# Fitting a helical minibinder to a Rieske ferredoxin

The surface this binder covers is made mostly of loops. It offers exposed leucine, phenylalanine, proline and histidine side chains, with a cluster of acidic residues to one side. It belongs to a ferredoxin containing a [2Fe-2S] Rieske domain, from Geodermatophilaceae, and the 69-residue minibinder meets it with two helices and the loop between them.

Target sequence: MAFERVCALSDIKETGSLRVELAAGGHVEALAVVRFEGEVYALEDRCSHADVPLTDGDVELFQGAPTIECFLHGSCFDLRTGEPTNLPATEPVPVYPVRVDGEDVYVDTEADGARPAAAAN

Starting binder: GPLTEREEREAMRVYREDMRRLYEELKGHMSERELERYFRRFRRRLRKNRGKILRYYRDVWLARLRAAQ

Structure prediction before any mutation:
Amino acid sequence: MAFERVCALSDIKETGSLRVELAAGGHVEALAVVRFEGEVYALEDRCSHADVPLTDGDVELFQGAPTIECFLHGSCFDLRTGEPTNLPATEPVPVYPVRVDGEDVYVDTEADGARPAAAAN
Amino acid sequence: GPLTEREEREAMRVYREDMRRLYEELKGHMSERELERYFRRFRRRLRKNRGKILRYYRDVWLARLRAAQ
Repeated sequence: MAFERVCALSDIKETGSLRVELAAGGHVEALAVVRFEGEVYALEDRCSHADVPLTDGDVELFQGAPTIECFLHGSCFDLRTGEPTNLPATEPVPVYPVRVDGEDVYVDTEADGARPAAAAN
Repeated sequence: GPLTEREEREAMRVYREDMRRLYEELKGHMSERELERYFRRFRRRLRKNRGKILRYYRDVWLARLRAAQ
């Protein structure tokens, strides 16, 4: 467990996302840090189908799930699990644990985010 | 920045190529009705996000030009 401060909470628009580039040498080059309905999520900032930033797309409720949509081909990814909700994407995007402490947003980028379990409270 | 007229034209050409490739990728996985809905939704997204989408395809076109030199 290696929580790092990645941004201020106010850097992320409600119902929006922020790209945070990480130090070289880690498992992931950039995070999509997403704020939706008062919650903060972190995913790898890379569509599993088209390899473009997810932070260029919209954050929205899709089929009852909070998602971020890849702007290029329209696959949505569940913010809690990283699972695509629709084609053409078929592979999940890694998700990472988030901790918010006041204005500081921390993410554990060394966690195994390749295949998160189904959402659990 | 804003795309020039040439950049927009070339970006649209690359976009159309990518849409043809995407259709071929999806047609084995979707019914004709599902494909129609998919591309209708996608066209709406293009209208709302035209700048981002065309900048992506402009960058693809520019990369092709550099690779050809």

All structures and outcomes here come from computer predictions, with nothing measured in an experiment. Each mutant is made from the running best, initially the starting binder, and compared with it. Changes carry forward only when they bring a predicted gain.

## The two helices and the acidic edge

Q: What do V14→I and E24→R do together on the binder's first helix?

A: Computed binding stays about the same. Neither position has a lasting contact with the target, before or after. Binder R41 loses its hydrogen bond to the backbone of target G74, at no apparent cost.

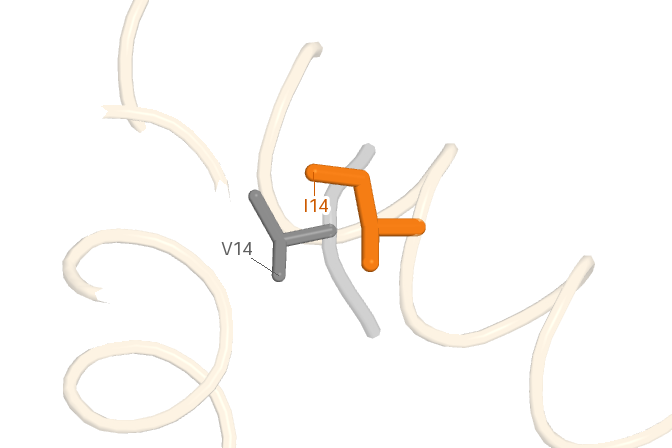
V14→I, with the old side chain gray and the new one orange; target residues, blue in close-ups, are too distant to appear here. The close-ups each come from a single predicted structure, whose polar contacts are dashed; the description keeps to bonds found in a majority of the models.

Q: How does R45→Y fare on the second helix?

A: This mutant is predicted to bind more weakly. The arginine forms salt bridges with target D58 and E69. Tyrosine rests against target E69 and F71 and hydrogen-bonds to the C70 backbone, but that apparently cannot replace a positive charge beside acidic residues.

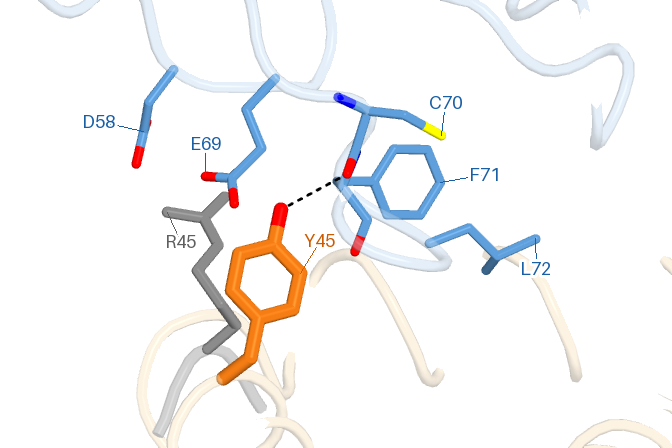
R45→Y beside target D58, E69, C70 and F71.

Q: Farther along that helix, does K52→T matter?

A: Predicted binding hardly moves. The lysine lies against target D56 and F71 and hydrogen-bonds to the D56 backbone. Threonine keeps the packing without the bond, which suggests the bond adds little.

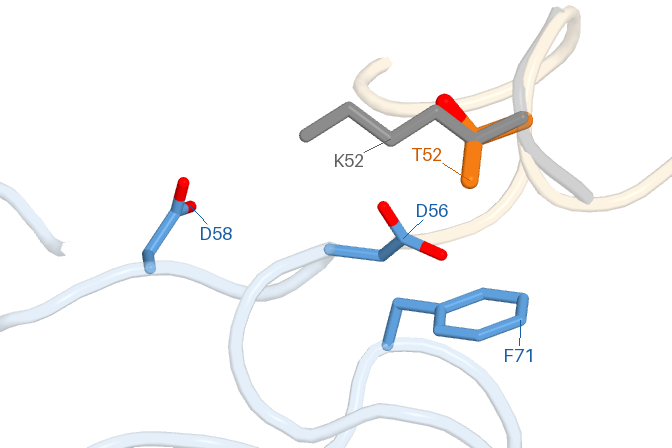
K52→T with target D56, D58 and F71.

Q: And K52→V, a nonpolar choice at the same position?

A: There is no clear predicted gain or loss. Valine, shaped much like threonine, also touches target D56 and F71. The lysine's hydrogen bond disappears, as does the one from binder R41 to target G74.

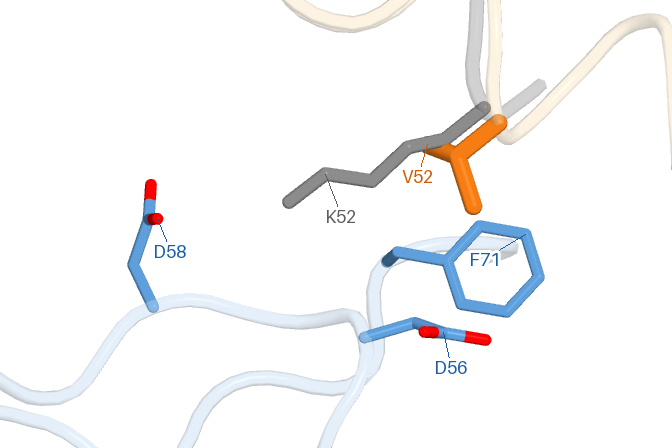
K52→V near target D56, D58 and F71.

Q: What happens when D18→K and E25→Y replace acidic residues on the first helix?

A: Computed binding holds roughly level. Binder D18 hydrogen-bonds to target H73, whereas lysine finds no consistent partner. Position 25 goes from grazing target H49 and P88 to grazing T90, and binder R41 again loses its backbone bond. These contacts seem dispensable here, although the changes could offset each other.

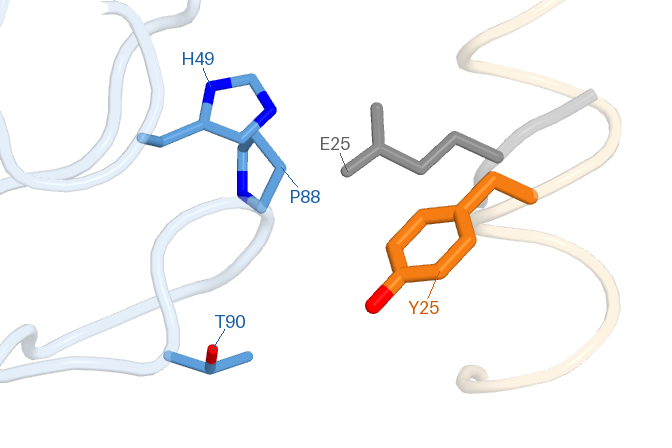
E25→Y with target H49, P88 and T90.

## Around the target's L72 and H73

Q: What comes of F42→L, on the second helix?

A: It brings a predicted gain, and this mutant becomes the running best. Phenylalanine contacts target L72 and H73, while leucine keeps only H73. Binder R41 also loses its bond to target G74, and binder K52 its packing against target D56. These lost contacts do not explain the gain, though a smaller side chain may fit the loop more easily.

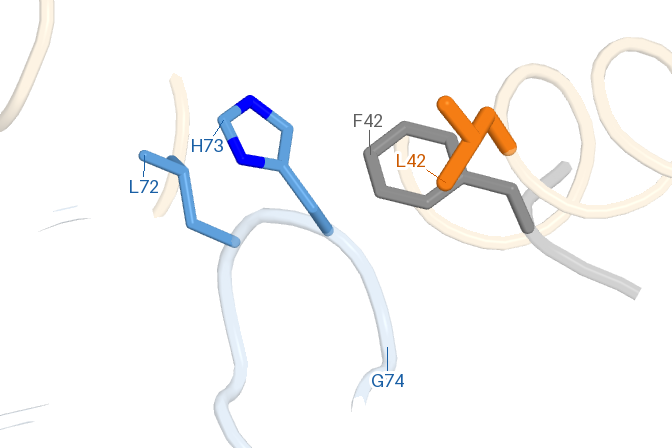
F42→L against target L72, H73 and G74.

Q: With L42 in place, what is the effect of L22→F plus L42→R?

A: Computed binding goes down sharply. Binder L22 sits against target H73 and P88, and phenylalanine trades P88 for H49, while binder E25 loses the hydrogen bond it makes to H49 in the running best. The new arginine stays against target H73, adding a salt bridge to E69 and bonds to the F71 and L72 backbones. Extra polar contacts do not rescue the pair, and either change could be responsible.

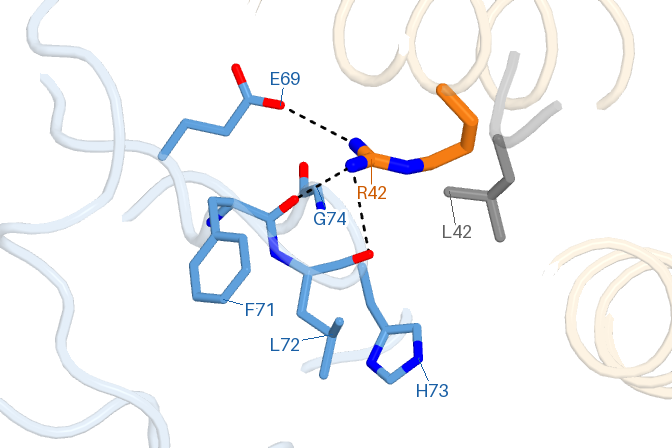
L42→R among target E69, F71, L72 and H73.

Q: Does Y56→R make a difference?

A: Binding is predicted to stay much the same. The tyrosine covers target V52, F71 and L72. Arginine still reaches V52 and L72, so its long carbon chain may supply enough of that packing.

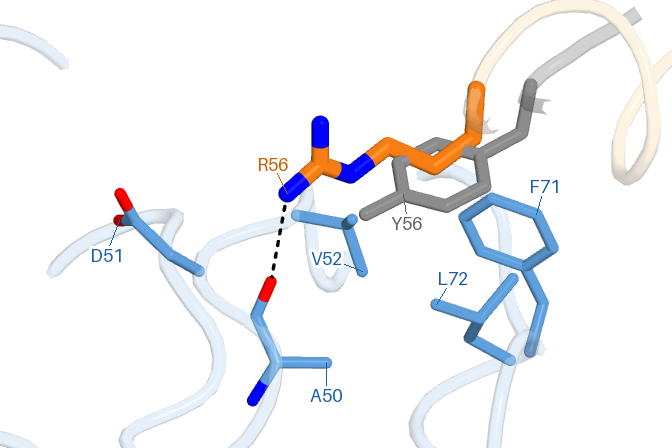
Y56→R beside target V52, F71 and L72.

Q: What about a change on each helix, D18→N and Y38→R?

A: The result is a large predicted loss. Asparagine only brushes target H73, losing the aspartate's hydrogen bond. Arginine keeps the tyrosine's bond to the target H73 backbone and adds one to the L87 backbone, but gives up packing on P88. Since an earlier mutant tolerates losing D18, the missing ring is the likelier cause, though the pair cannot prove it.

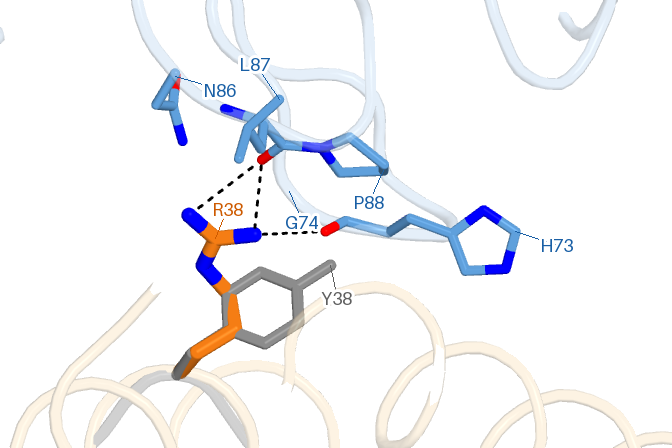
Y38→R near target H73, L87 and P88, with the old binder overlaid on the new pose.

Q: How does L22→Y do by itself?

A: It is predicted to bind far more weakly. Like phenylalanine, tyrosine contacts target H49 and H73 in place of H73 and P88, and binder E25 again loses its bond to H49. An aromatic ring seems too bulky here, which suggests L22→F contributes to the earlier loss.

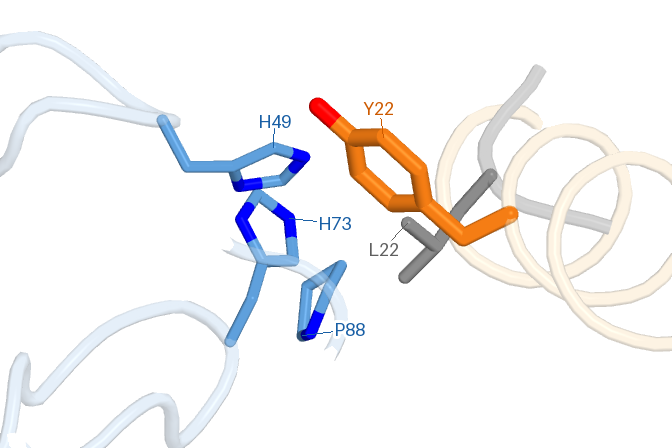
L22→Y with target H49, H73 and P88.

Q: What does the short, neutral side chain of R45→N do?

A: It is predicted to impair binding. The salt bridge with target E69 gives way to a hydrogen bond with the F71 backbone. As with tyrosine, a neutral contact appears to be a poor substitute for the charge pair.

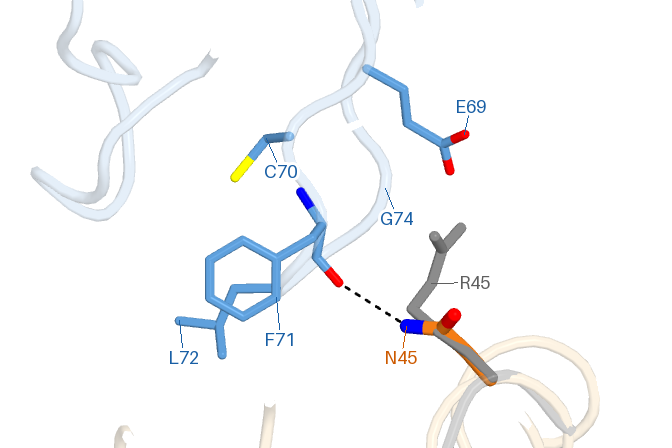
R45→N near target E69, C70 and F71.

## The flanks of the site

Q: How do M19→I and I53→T fare as a pair?

A: Computed binding is essentially unchanged. Position 19 loses a glancing contact with target H73, and position 53 goes from packing against target F71 to skimming F71 and L72. New contacts elsewhere, including binder H29 with target L87 and binder K48 with target D58, may compensate.

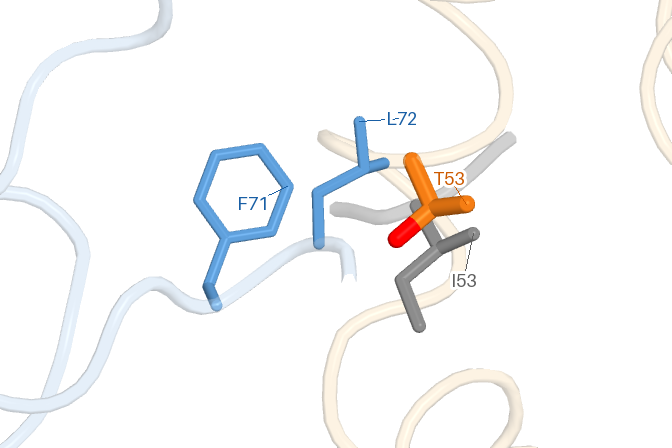
I53→T beside target F71 and L72.

Q: What follows from E25→L?

A: Computed binding goes down. In the running best, the glutamate leans on target H49 and hydrogen-bonds to it, while leucine scarcely reaches H49 or P88. The starting binder lacks that bond, which may be why the earlier mutant carrying E25→Y shows no cost.

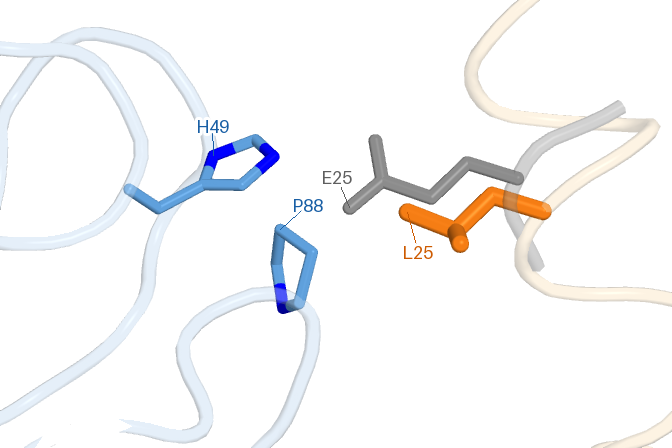
E25→L with target H49 and P88.

Q: And Y38→L, which swaps a ring for a branched chain?

A: This is a predicted loss. Tyrosine packs against target P88 and hydrogen-bonds to the H73 backbone. Leucine does neither and makes only faint contact with H73, so being hydrophobic is apparently not enough at this position.

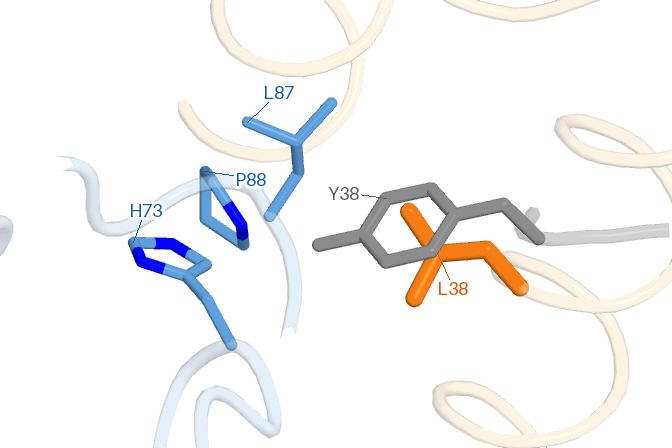
Y38→L near target H73, L87 and P88.

Q: Does adding a side chain with G51→R have an effect?

A: Predicted binding remains about level. Neither glycine nor arginine holds a contact with the target, so the added charge seems to have no partner there.

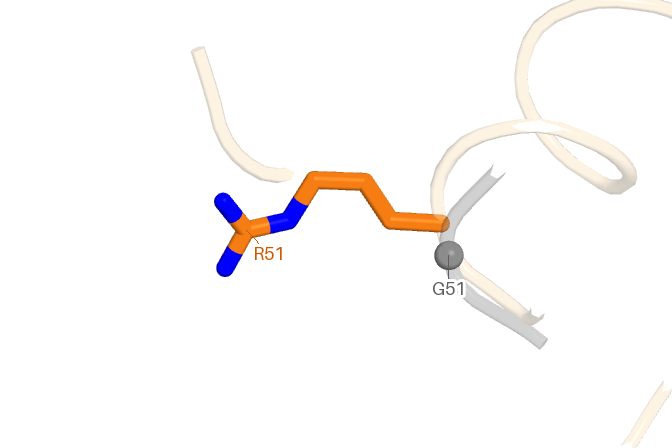
G51→R, with no target residue near enough to show.

## Along the target's E69 to G74 stretch

Q: What happens with L42→Q and N49→Y together?

A: The mutant is predicted to bind more tightly, and both changes enter the running best. Glutamine keeps the leucine's contact with target H73 and adds a hydrogen bond to the L72 backbone. Where asparagine has no regular partner, tyrosine lies across target G57, D58 and F71, hydrogen-bonding to the D58 backbone and to E69. Binder K48 also gains a salt bridge with target D58. Both changes look useful, but neither is tested alone.

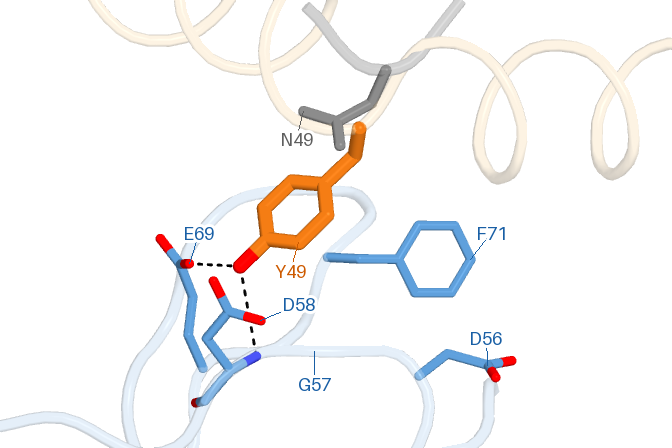
N49→Y among target G57, D58, E69 and F71.

Q: On this new background, what does K52→R do?

A: It leaves computed binding about where it is. Arginine reproduces the lysine's packing against target D56 and F71 and its bond to the D56 backbone, in keeping with a tolerant position.

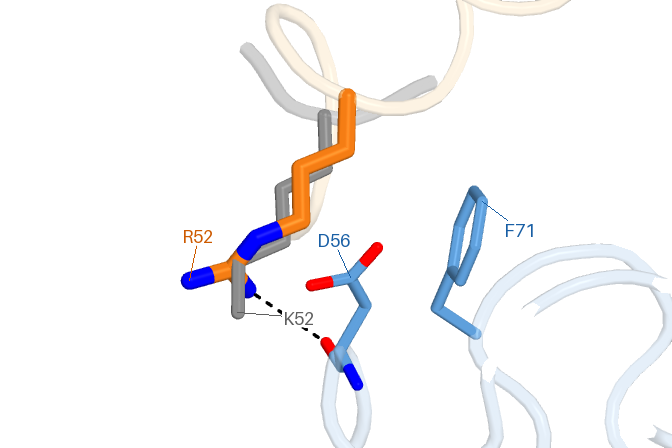
K52→R beside target D56 and F71.

Q: How does a small polar residue fare in L22→S?

A: Binding is predicted to weaken. The leucine's packing against target H73 and P88 shrinks to a light touch on H73. Binder Y38 loses its bond to the target H73 backbone, and binder Q42 shifts its own bond there from target L72. Serine probably leaves this space underfilled.

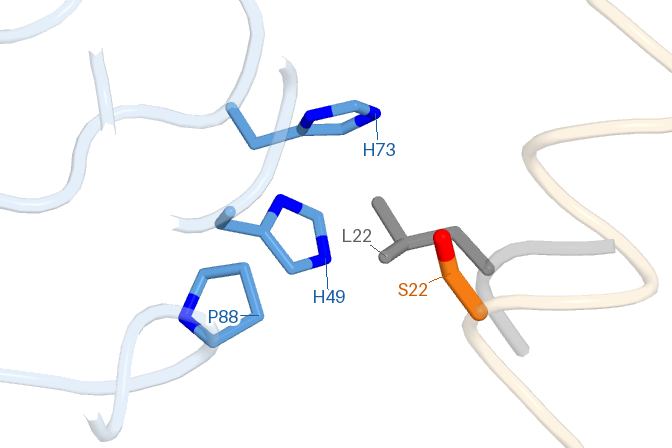
L22→S with target H49, H73 and P88.

Q: What results from combining D18→E with R45→Y?

A: Computed binding falls steeply. Glutamate keeps the hydrogen bond to target H73 and adds packing. Tyrosine still touches target H73 and G74, but loses F71 and replaces the E69 salt bridge with a hydrogen bond and packing. Binder Q42 again shifts its bond from target L72 to H73. The lost charge fits the other results at position 45, though D18→E may share the blame.

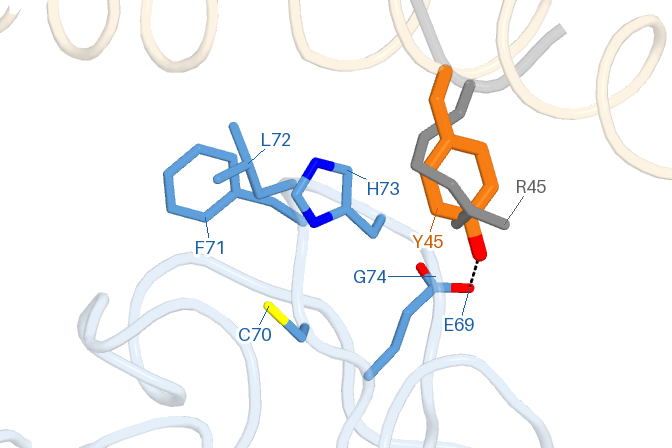
R45→Y near target E69, F71, H73 and G74.

## The whole interface

The best design overall is the mutant carrying Q42 and Y49. It differs from the start by F42→Q, reached by way of leucine, and N49→Y. It is predicted to bind far more tightly than the starting binder, and its interface is modelled with confidence.

Final binder: GPLTEREEREAMRVYREDMRRLYEELKGHMSERELERYFRRQRRRLRKYRGKILRYYRDVWLARLRAAQ

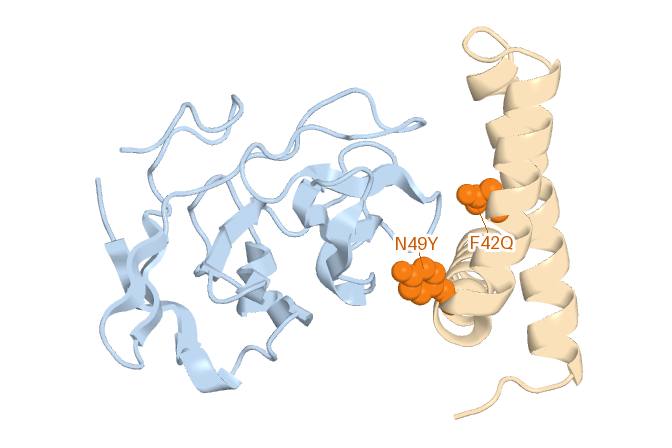
The final complex, with the target pale blue, the binder pale orange and the side chains that differ from the start as orange spheres.

The predictions favor a binder that fits closely around target H73 and P88. At binder position 22 that means leucine, with serine apparently too small and aromatic rings too large. At position 38 it means tyrosine, which combines packing with a backbone hydrogen bond as neither leucine nor arginine does. Nearby, binder E25 is worth keeping when it bonds to target H49.

Toward the acidic edge, the predictions favor arginine at binder position 45, paired with target E69. At binder position 42, leucine is preferred to phenylalanine, and the best combination tried is glutamine there with tyrosine at 49, reaching the target's L72 backbone and the surface around D58 and F71.

Binder positions 52 and 56 accept the replacements tried, all of which retain packing, while changes away from the target at 14, 24 and 51 offer no predicted gain. The main things to avoid are neutralizing binder R45 and giving up packing on target P88, even in exchange for new hydrogen bonds.